Q: The target is a bacterial acyl-CoA thioesterase, with this sequence: MGFSREYFPAVEGDPPPLSTECERRVRFEEVDGLSMVWHGRYPSYLEDGRIRFGDVFGLTYHSFRENRTVAPVVQMHLDYKVPLRFDETMKIRTTLHWTDSAKLNFSYMIYNAKGAVAASGYTVQLLTEVDGTVLLVVPEWLQQFRNRWRTGEFVL

The starting antibody Fv is: VH: QVQLVQSGSEVKKPGASVKVSCKASGYKATDNAISWVRQAPGQGLEWMGWILYKTGKTKYGNNLQGRVTVTTDTSTATAYMEVRSLTSDDTAVYYCARLIYAGAGVSLDVWGQGTLVTVSS VL: DVVMTQSPLSLPVTLGQPASISCRSSQSVVDEFGNSNLNWFQQRPGQSPRRLIYKASKRSSGVPDRFSGSGSGTTFTLKISRVEAEDVGIYYCMQGQQGYLTFGQGTKVEIK

This is the structural model for those sequences.
Amino acid sequence: MGFSREYFPAVEGDPPPLSTECERRVRFEEVDGLSMVWHGRYPSYLEDGRIRFGDVFGLTYHSFRENRTVAPVVQMHLDYKVPLRFDETMKIRTTLHWTDSAKLNFSYMIYNAKGAVAASGYTVQLLTEVDGTVLLVVPEWLQQFRNRWRTGEFVL
Amino acid sequence: QVQLVQSGSEVKKPGASVKVSCKASGYKATDNAISWVRQAPGQGLEWMGWILYKTGKTKYGNNLQGRVTVTTDTSTATAYMEVRSLTSDDTAVYYCARLIYAGAGVSLDVWGQGTLVTVSS
Amino acid sequence: DVVMTQSPLSLPVTLGQPASISCRSSQSVVDEFGNSNLNWFQQRPGQSPRRLIYKASKRSSGVPDRFSGSGSGTTFTLKISRVEAEDVGIYYCMQGQQGYLTFGQGTKVEIK
């Protein structure tokens, strides 16, 4: 069985990952002549997942802009398993994994309308200042979110 | 180096209360939690409850509801467990243990030396 | 409540021989990430418990490799490949899903 692989192995003592779900309907412009989604559209589905995650946990585009923090994607990996088809509604499960580094480690599971895994993958984002300077220390506003997460506010 | 050091043994009469302390050292206690477990003579381990240092959030085992209170003093990295309305059935060794995540659940990776509480008339 | 049931409750062993202890949970202890939240503790005579195994199969730091854990879901096993005199004591399994902790009854290991 081609089950999801572990992209970010857990370290003992780290808080459990945080997850959200959203739905996205495949649009006509996203499919090829065989009514299958072109592989190049999947990054936008991952982005939809991150947007939903940010809305739930207060890690929104607005929050990043207000705090002059930028989080460019620096790595992306996608495994394509089952095609998504026109007018199908996918479910996107987006999971933020703990890391001590000033990074955002997201994994994704995309389910087709039948509940089968259509794709899985991950992204890594660095935290930078607006000018692109890589932050070595997590900025205070994100540290507050991480403190709430680590102390069990979201899970226990 | 990680240590949990508990207060000394106590002898109590029925109806009294007891408060056992557990001082943490060798790690940042405020990022963690302390669980309390007791063991009556010749018996198994029984979970009593835990507390998160930073938030004060607690959970308790079902068998001691209402009689057990766990608290912390974050400035001294010390956790406390109090049992009220003691009976002879509360005679036990009381342990504190560090509560950590193990996946989405928890585990107890470091234990205190234990505190004997004897309740006798 | 998740009930943890150990067997046997008493296990006489011969030095140098293998030993095996079973633990069964009344419900699955697998979390949403696929981890089995099953712990094993050793309590030597007169001492505090010491964690041997977490996540069903992971040895704690400093635990000899003669101890191994296996199993998933509801059925778990602790094995000692070659019993040594220092292994005498009581062994407990424990689950801690959703922050509620329950222990098995304990298995007393003693040299016959």
């Amino acid at each position: 069985m081609g089950f999801s692989r572990e992209y970010f192995p857990a370290v003992e003592g780290d808080p459990p990952p945080l997850s959200t779900e959203c739905e996205r309907r495949v649009r006509f412009e996203e499919v090829d002549g065989l009514s299958m989604v072109w592989h190049g559209r999947y990054p936008s589905y991952l982005e939809d997942g991150r947007i939903r995650f940010g809305d739930v946990f207060g890690l929104t585009y607005h929050s990043f802009r207000e705090n002059r923090t930028v989080a460019p994607v620096v790595q992306m990996h996608l495994d394509y398993k089952v095609p998504l088809r026109f007018d199908e509604t996918m479910k996107i499960r987006t999971t933020l994994h703990w890391t001590d580094s000033a990074k955002l480690n997201f994994s994704y599971m995309i389910y087709n309308a039948k509940g089968a895994v259509a794709a899985s993958g991950y992204t890594v984002q660095l935290l930078t200042e607006v000018d692109g300077t890589v932050l070595l220390v997590v900025p205070e506003w994100l540290q507050q979110f991480r403190n709430r997460w680590r102390t069990g506010e979201f899970v226990l | 180096q990680v240590q949990l050091v508990q207060s000394g043994s106590e002898v109590k009469k029925p109806g009294a209360s007891v408060k056992v302390s557990c001082k943490a050292s060798g790690y940042k206690a405020t990022d963690n939690a302390i669980s309390w477990v007791r063991q009556a003579p010749g018996q198994g381990l029984e979970w009593m409850g835990w507390i998160l240092y930073k938030t004060g959030k607690t959970k308790y085992g079902n068998n001691l509801q209402g009689r057990v209170t766990v608290t912390t003093d974050t400035s001294t990295a010390t956790a406390y467990m109090e049992v009220r309305s003691l009976t002879s059935d509360d005679t036990a060794v009381y342990y504190c243990a560090r509560l950590i995540y193990a996946g989405a659940g928890v585990s107890l990776d470091v234990w205190g030396q234990g505190t004997l509480v004897t309740v006798s008339s | 409540d998740v009930v943890m049931t150990q067997s046997p409750l008493s296990l006489p062993v011969t030095l140098g021989q293998p030993a095996s202890i079973s633990c069964r949970s009344s419900q699955s202890v697998v979390d949403e990430f696929g981890n089995s939240n099953l712990n094993w503790f050793q309590q030597r005579p007169g001492q505090s418990p010491r964690r041997l195994i977490y996540k069903a199969s992971k040895r704690s730091s400093g635990v000899p490799d003669r101890f191994s854990g296996s199993g998933s879901g509801t059925t778990f096993t602790l094995k000692i490949s070659r019993v040594e005199a220092e292994d005498v004591g009581i062994y407990y399994c424990m689950q801690g899903q959703q922050g509620y902790l329950t222990f098995g009854q304990g298995t007393k290991v003693e040299i016959k």

A: All structures and binding effects discussed here are computed predictions, not measurements.

Q: Suppose L:p.Asn35Ala is present in CDR-L1, numbering each chain sequentially, with H: and L: marking the binder's heavy and light chains. Does the Fv become a poorer binder?

A: No, a better one by prediction, and this mutant becomes the current lead. Neither asparagine nor alanine keeps a steady contact with the target here, so the contacts do not explain the gain.

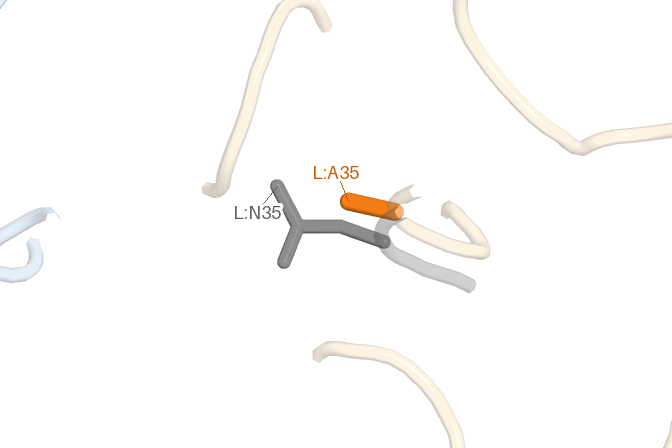
L:p.Asn35Ala has no target residue near enough to draw, in a colour scheme where old side chains are gray, new ones orange and target residues blue. Here and below, any dashes link polar atoms that lie close in one sampled model; a bond that most other predictions lack is treated as absent in the text.

Q: Is H:p.Gly103Lys, in CDR-H3, likely to strengthen binding?

A: No, it is predicted to weaken it greatly. The glycine only grazes target Pro16, and with lysine the Fv cannot be placed reliably on the target. Perhaps the loop needs glycine's flexibility, or has no room for a long, charged side chain.

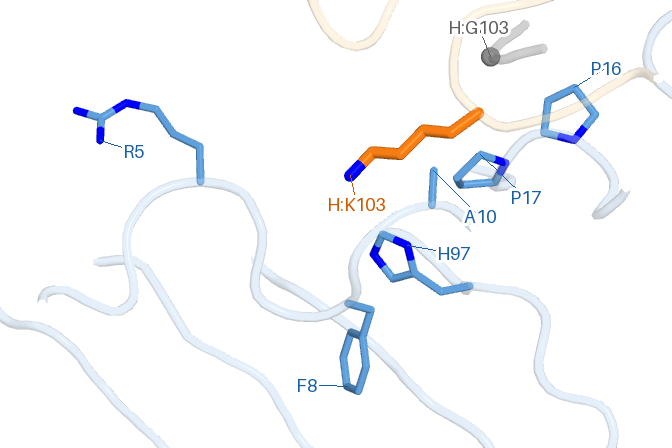
H:p.Gly103Lys is shown with target residues including Ala10, Pro16, Pro17 and His97.

Q: Does H:p.Ala104Val, next along that loop, improve binding?

A: Yes, predicted binding improves, and the change is kept. Alanine brushes target Pro16, while valine lightly reaches both Pro16 and Pro17. A larger nonpolar side chain plausibly suits these proline rings.

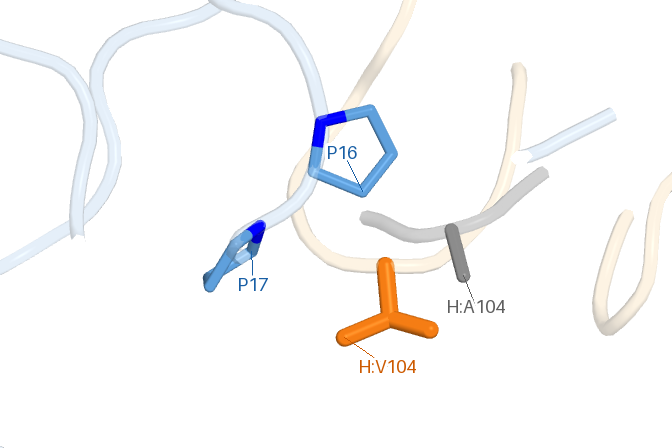
H:p.Ala104Val is shown beside target Pro16 and Pro17.

Q: Weaker or stronger: the binder with H:p.Ser107Tyr, also in CDR-H3?

A: Much weaker in the prediction, so the current lead stands. The serine has no lasting contact with the target, and the mutant has no dependable bound arrangement. A bulky ring may disturb the loop's shape, though the contacts cannot confirm that.

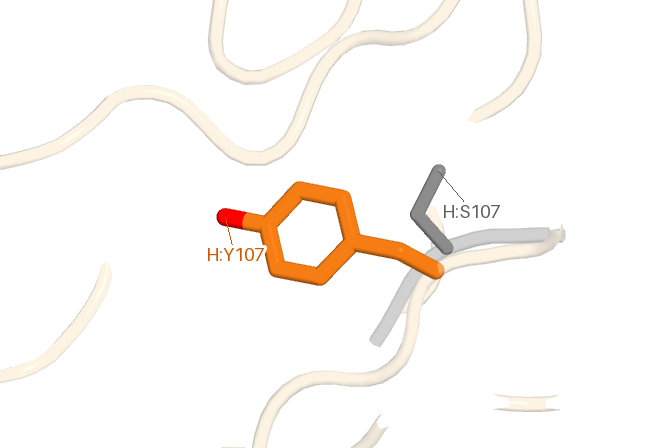
H:p.Ser107Tyr is overlaid on the earlier design's pose, with no target residue close enough to draw.

Q: Which label fits H:p.Lys54Thr + H:p.Tyr101Phe, in CDR-H2 and CDR-H3: beneficial, detrimental or neutral?

A: Beneficial, as modelled, and both changes enter the current lead. Threonine rests against target Thr151, as lysine does. Phenylalanine keeps tyrosine's backbone-to-backbone hydrogen bond with target Gly13 and its packing on Asp14, Pro15, Pro16 and Leu156, while trading packing on Gly13 for Gly152 and Val155. A ring without a hydroxyl may suit this largely nonpolar patch, but this mutant alone cannot assign the credit to either change.

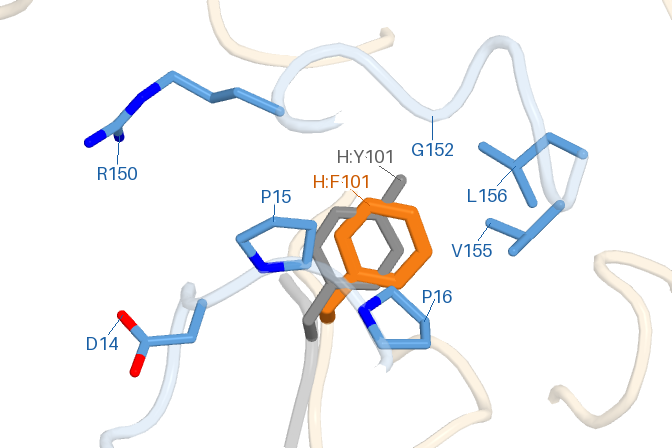
H:p.Tyr101Phe is shown among target residues including Asp14, Pro15, Pro16, Gly152, Val155 and Leu156.

Q: Suppose CDR-H2 carries H:p.Leu52Lys. Is that a poorer binder?

A: Yes, a far poorer one is predicted. Leucine sits lightly against target Thr151, Gly152, Glu153 and Leu156. Lysine instead hydrogen-bonds to the backbone of Thr151, and L:Lys55 gains a bond to the backbone of target Ala10, but H:Phe101 leaves Gly152. The new bonds may not repay the cost of partly burying a charge.

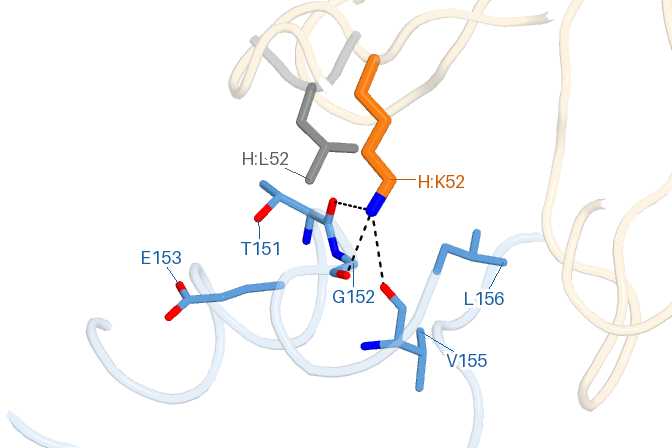
H:p.Leu52Lys is shown with target Thr151, Gly152, Glu153, Val155 and Leu156.

Q: Is L:p.Phe33His, in CDR-L1, likely to strengthen binding?

A: No, it is expected to weaken it, so phenylalanine stays. Its ring lies against target Pro17 and Thr95, whereas histidine holds no steady contact. The smaller, more polar ring seems less able to cover that surface.

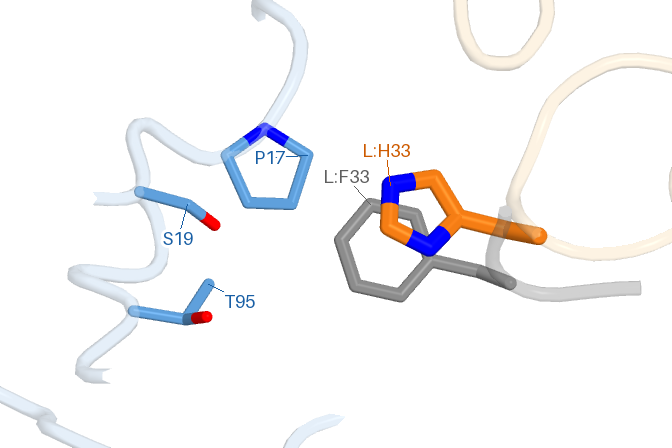
L:p.Phe33His is shown with target Pro17, Ser19 and Thr95.

Q: Does H:p.Ala33Gly, in CDR-H1, improve binding?

A: Yes, the predicted gain is large, and this mutant becomes the current lead. Neither residue has a steady hold on the target, but contacts shift elsewhere. H:Leu52 now packs against target Gly152 and Val155, and H:Thr55 against Gly152. Meanwhile H:Trp50 and H:Lys57 come away from target Leu156, with the lysine also losing its hydrogen bond to that backbone. Removing a methyl group may let CDR-H2 settle differently against this target loop.

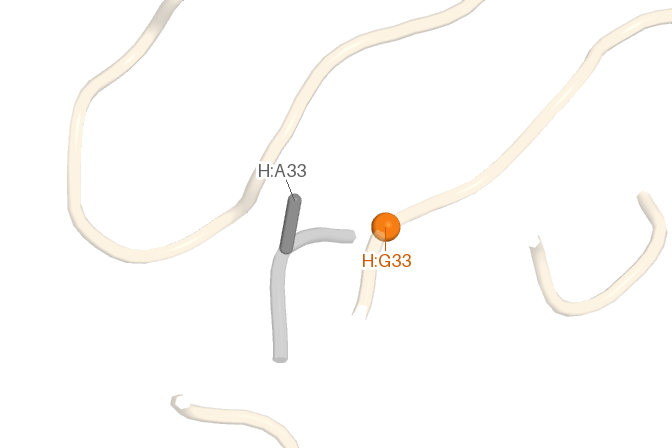
H:p.Ala33Gly is shown with no target residue near enough to draw.

Q: Weaker or stronger: the binder with H:p.Val104Ala, which restores the original CDR-H3 residue?

A: Far weaker, as computed, so valine remains. Valine now packs against target Pro17, while alanine merely skims Pro16. H:Trp50 and H:Phe101 gain packing on target Leu156, but H:Leu52 loses Val155, H:Thr55 loses Gly152 and L:Phe33 loses His97. Both comparisons at this position favor valine, whose extra bulk may help seat the wider interface.

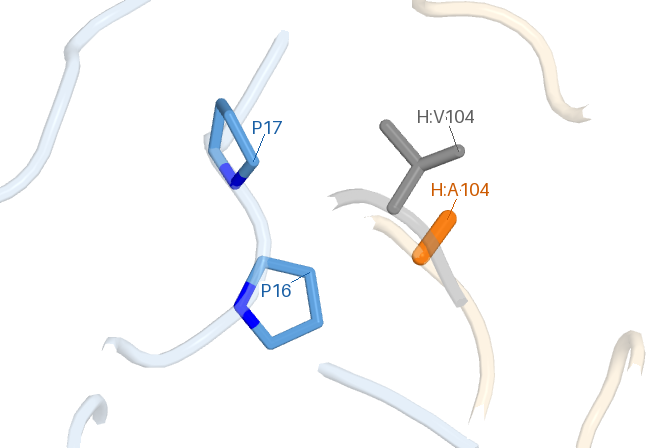
H:p.Val104Ala is shown next to target Pro16 and Pro17.

Q: Is another CDR-H3 reversal, H:p.Phe101Tyr, beneficial, detrimental or neutral?

A: Detrimental in the prediction. Both residues bond to the backbone of target Gly13 and cover Pro15 and Pro16, but tyrosine meets Asp14 and Leu156 in place of Val155. H:Trp50, H:Leu52 and H:Val106 also pick up Leu156, while packing is lost between H:Leu52 and Val155, H:Lys57 and Glu153, and H:Val104 and Pro17. The hydroxyl seems to shift the fit, and this comparison supports keeping phenylalanine in its own right.

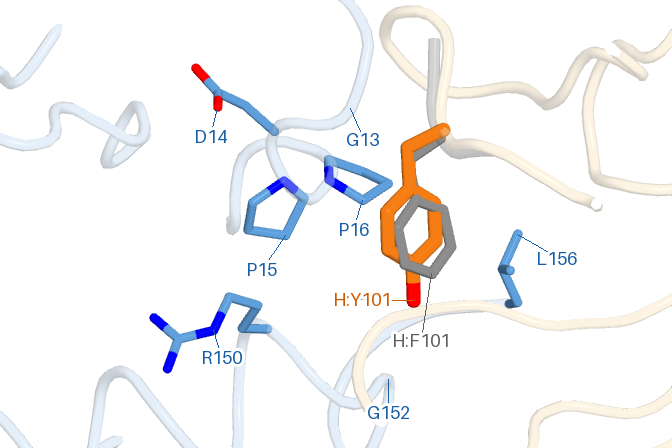
H:p.Phe101Tyr is shown with target residues including Gly13, Asp14, Pro15, Pro16 and Leu156.

Q: Suppose H:p.Lys57Val is present in CDR-H2. Does binding become poorer?

A: Yes, modelled binding is poorer. Lysine lies along target Glu153 and hydrogen-bonds to the backbones of Glu153 and Val155, whereas valine makes no lasting contact. Its short side chain cannot donate hydrogen bonds, which probably accounts for the loss.

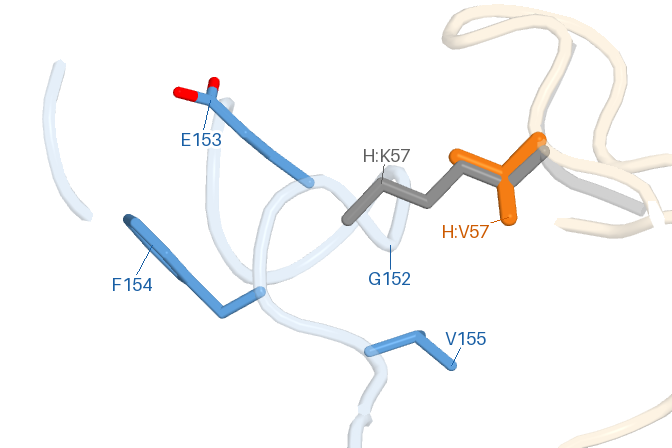
H:p.Lys57Val is shown with target Gly152, Glu153, Phe154 and Val155.

Q: Is H:p.Asn32Thr, in CDR-H1, likely to strengthen binding?

A: No, it is predicted to be roughly neutral, and the current lead is unchanged. Neither side chain steadily engages the target. H:Phe101 gains packing on target Asp14 and L:Lys55 forms a salt bridge with Glu6, while H:Val104 loses its packing on Pro17. These shifts may offset one another.

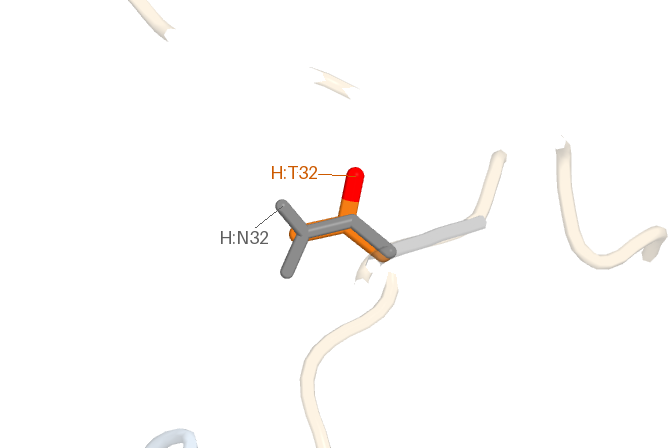
H:p.Asn32Thr is shown with no target residue within drawing range.

Q: Does L:p.Tyr54Trp, in the light-chain framework, improve binding?

A: No, it makes predicted binding worse. Either ring rests against target Glu12. L:Lys55 again gains the salt bridge with target Glu6 and H:Val104 again loses Pro17, but the previous, neutral mutant shares both shifts. The contacts therefore leave this result unexplained.

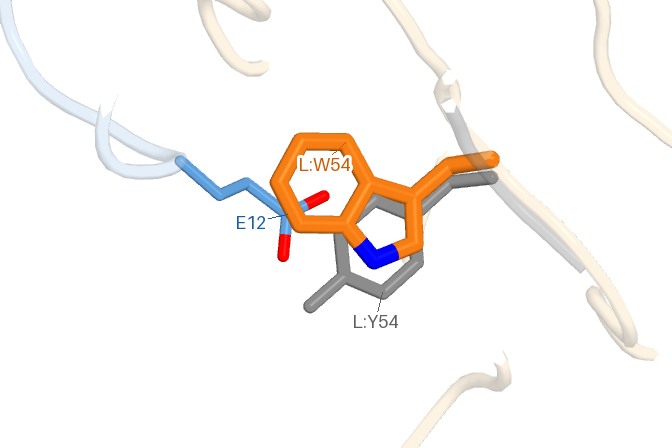
L:p.Tyr54Trp is shown beside target Glu12.

Q: Weaker or stronger: the binder with H:p.Asp31Ser, in CDR-H1?

A: Weaker, by prediction. Aspartate packs against target Arg150 and forms a salt bridge with it, while serine has no steady partner. H:Leu52 also loses packing on target Val155, as do H:Thr55 and H:Lys57 on Glu153. New packing of H:Phe101 on target Asp14 and a salt bridge from L:Lys55 to Glu6 do not make up the difference. The charge pair probably helps anchor this edge of the interface.

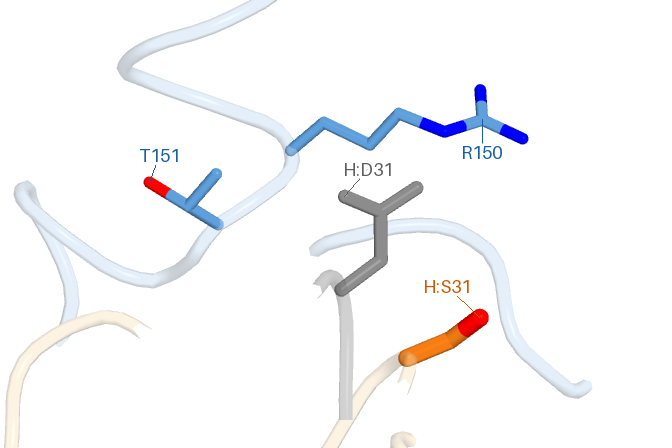
H:p.Asp31Ser is shown with target Arg150 and Thr151.

Q: Which design is best overall?

A: The one carrying H:p.Ala33Gly + H:p.Lys54Thr + H:p.Tyr101Phe + H:p.Ala104Val + L:p.Asn35Ala. It is predicted to bind far better than the starting Fv, with a confidently modelled interface. Its sequence is: VH: QVQLVQSGSEVKKPGASVKVSCKASGYKATDNGISWVRQAPGQGLEWMGWILYTTGKTKYGNNLQGRVTVTTDTSTATAYMEVRSLTSDDTAVYYCARLIFAGVGVSLDVWGQGTLVTVSS VL: DVVMTQSPLSLPVTLGQPASISCRSSQSVVDEFGASNLNWFQQRPGQSPRRLIYKASKRSSGVPDRFSGSGSGTTFTLKISRVEAEDVGIYYCMQGQQGYLTFGQGTKVEIK

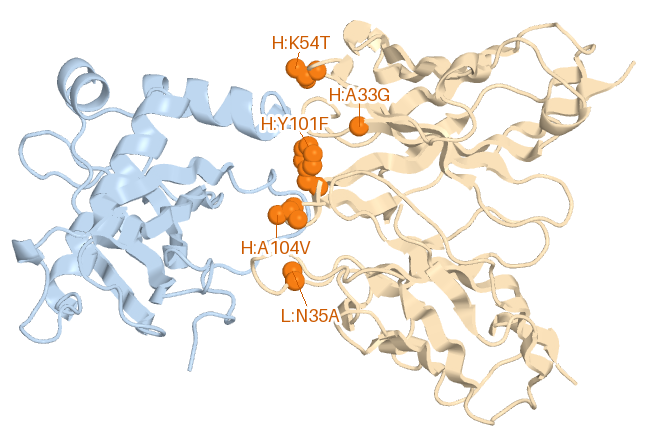
The whole final complex is shown with the target pale blue, the binder pale orange and side chains that differ from the start as orange spheres.

Q: What does this target want from a binder?

A: The predictions favor nonpolar cover for the target's run of prolines. H:Phe101 lies on Pro15 and Pro16, reaches Val155 and bonds through its backbone to Gly13. H:Val104 meets Pro17, and L:Phe33 spans Pro17, Thr95 and His97.

Along the target's C-terminal stretch, they favor acidic H:Asp31 opposite Arg150, nonpolar H:Leu52 against Gly152 and Val155, and a long hydrogen-bond donor, H:Lys57, for the backbones of Glu153 and Val155. H:Thr54 touches target Thr151, though its own contribution is unknown. On the light chain, L:Tyr54 is preferred to tryptophan beside target Glu12. Salt bridges from L:Arg51 to Glu12 and from L:Glu32 to target Arg93 also appear, but no mutant probes them.

Small residues are favored at H:Gly33 and L:Ala35, although neither steadily contacts the target. The predictions argue most strongly against lysine in place of H:Leu52 or H:Gly103, tyrosine in place of H:Ser107, and trimming H:Val104 back to alanine.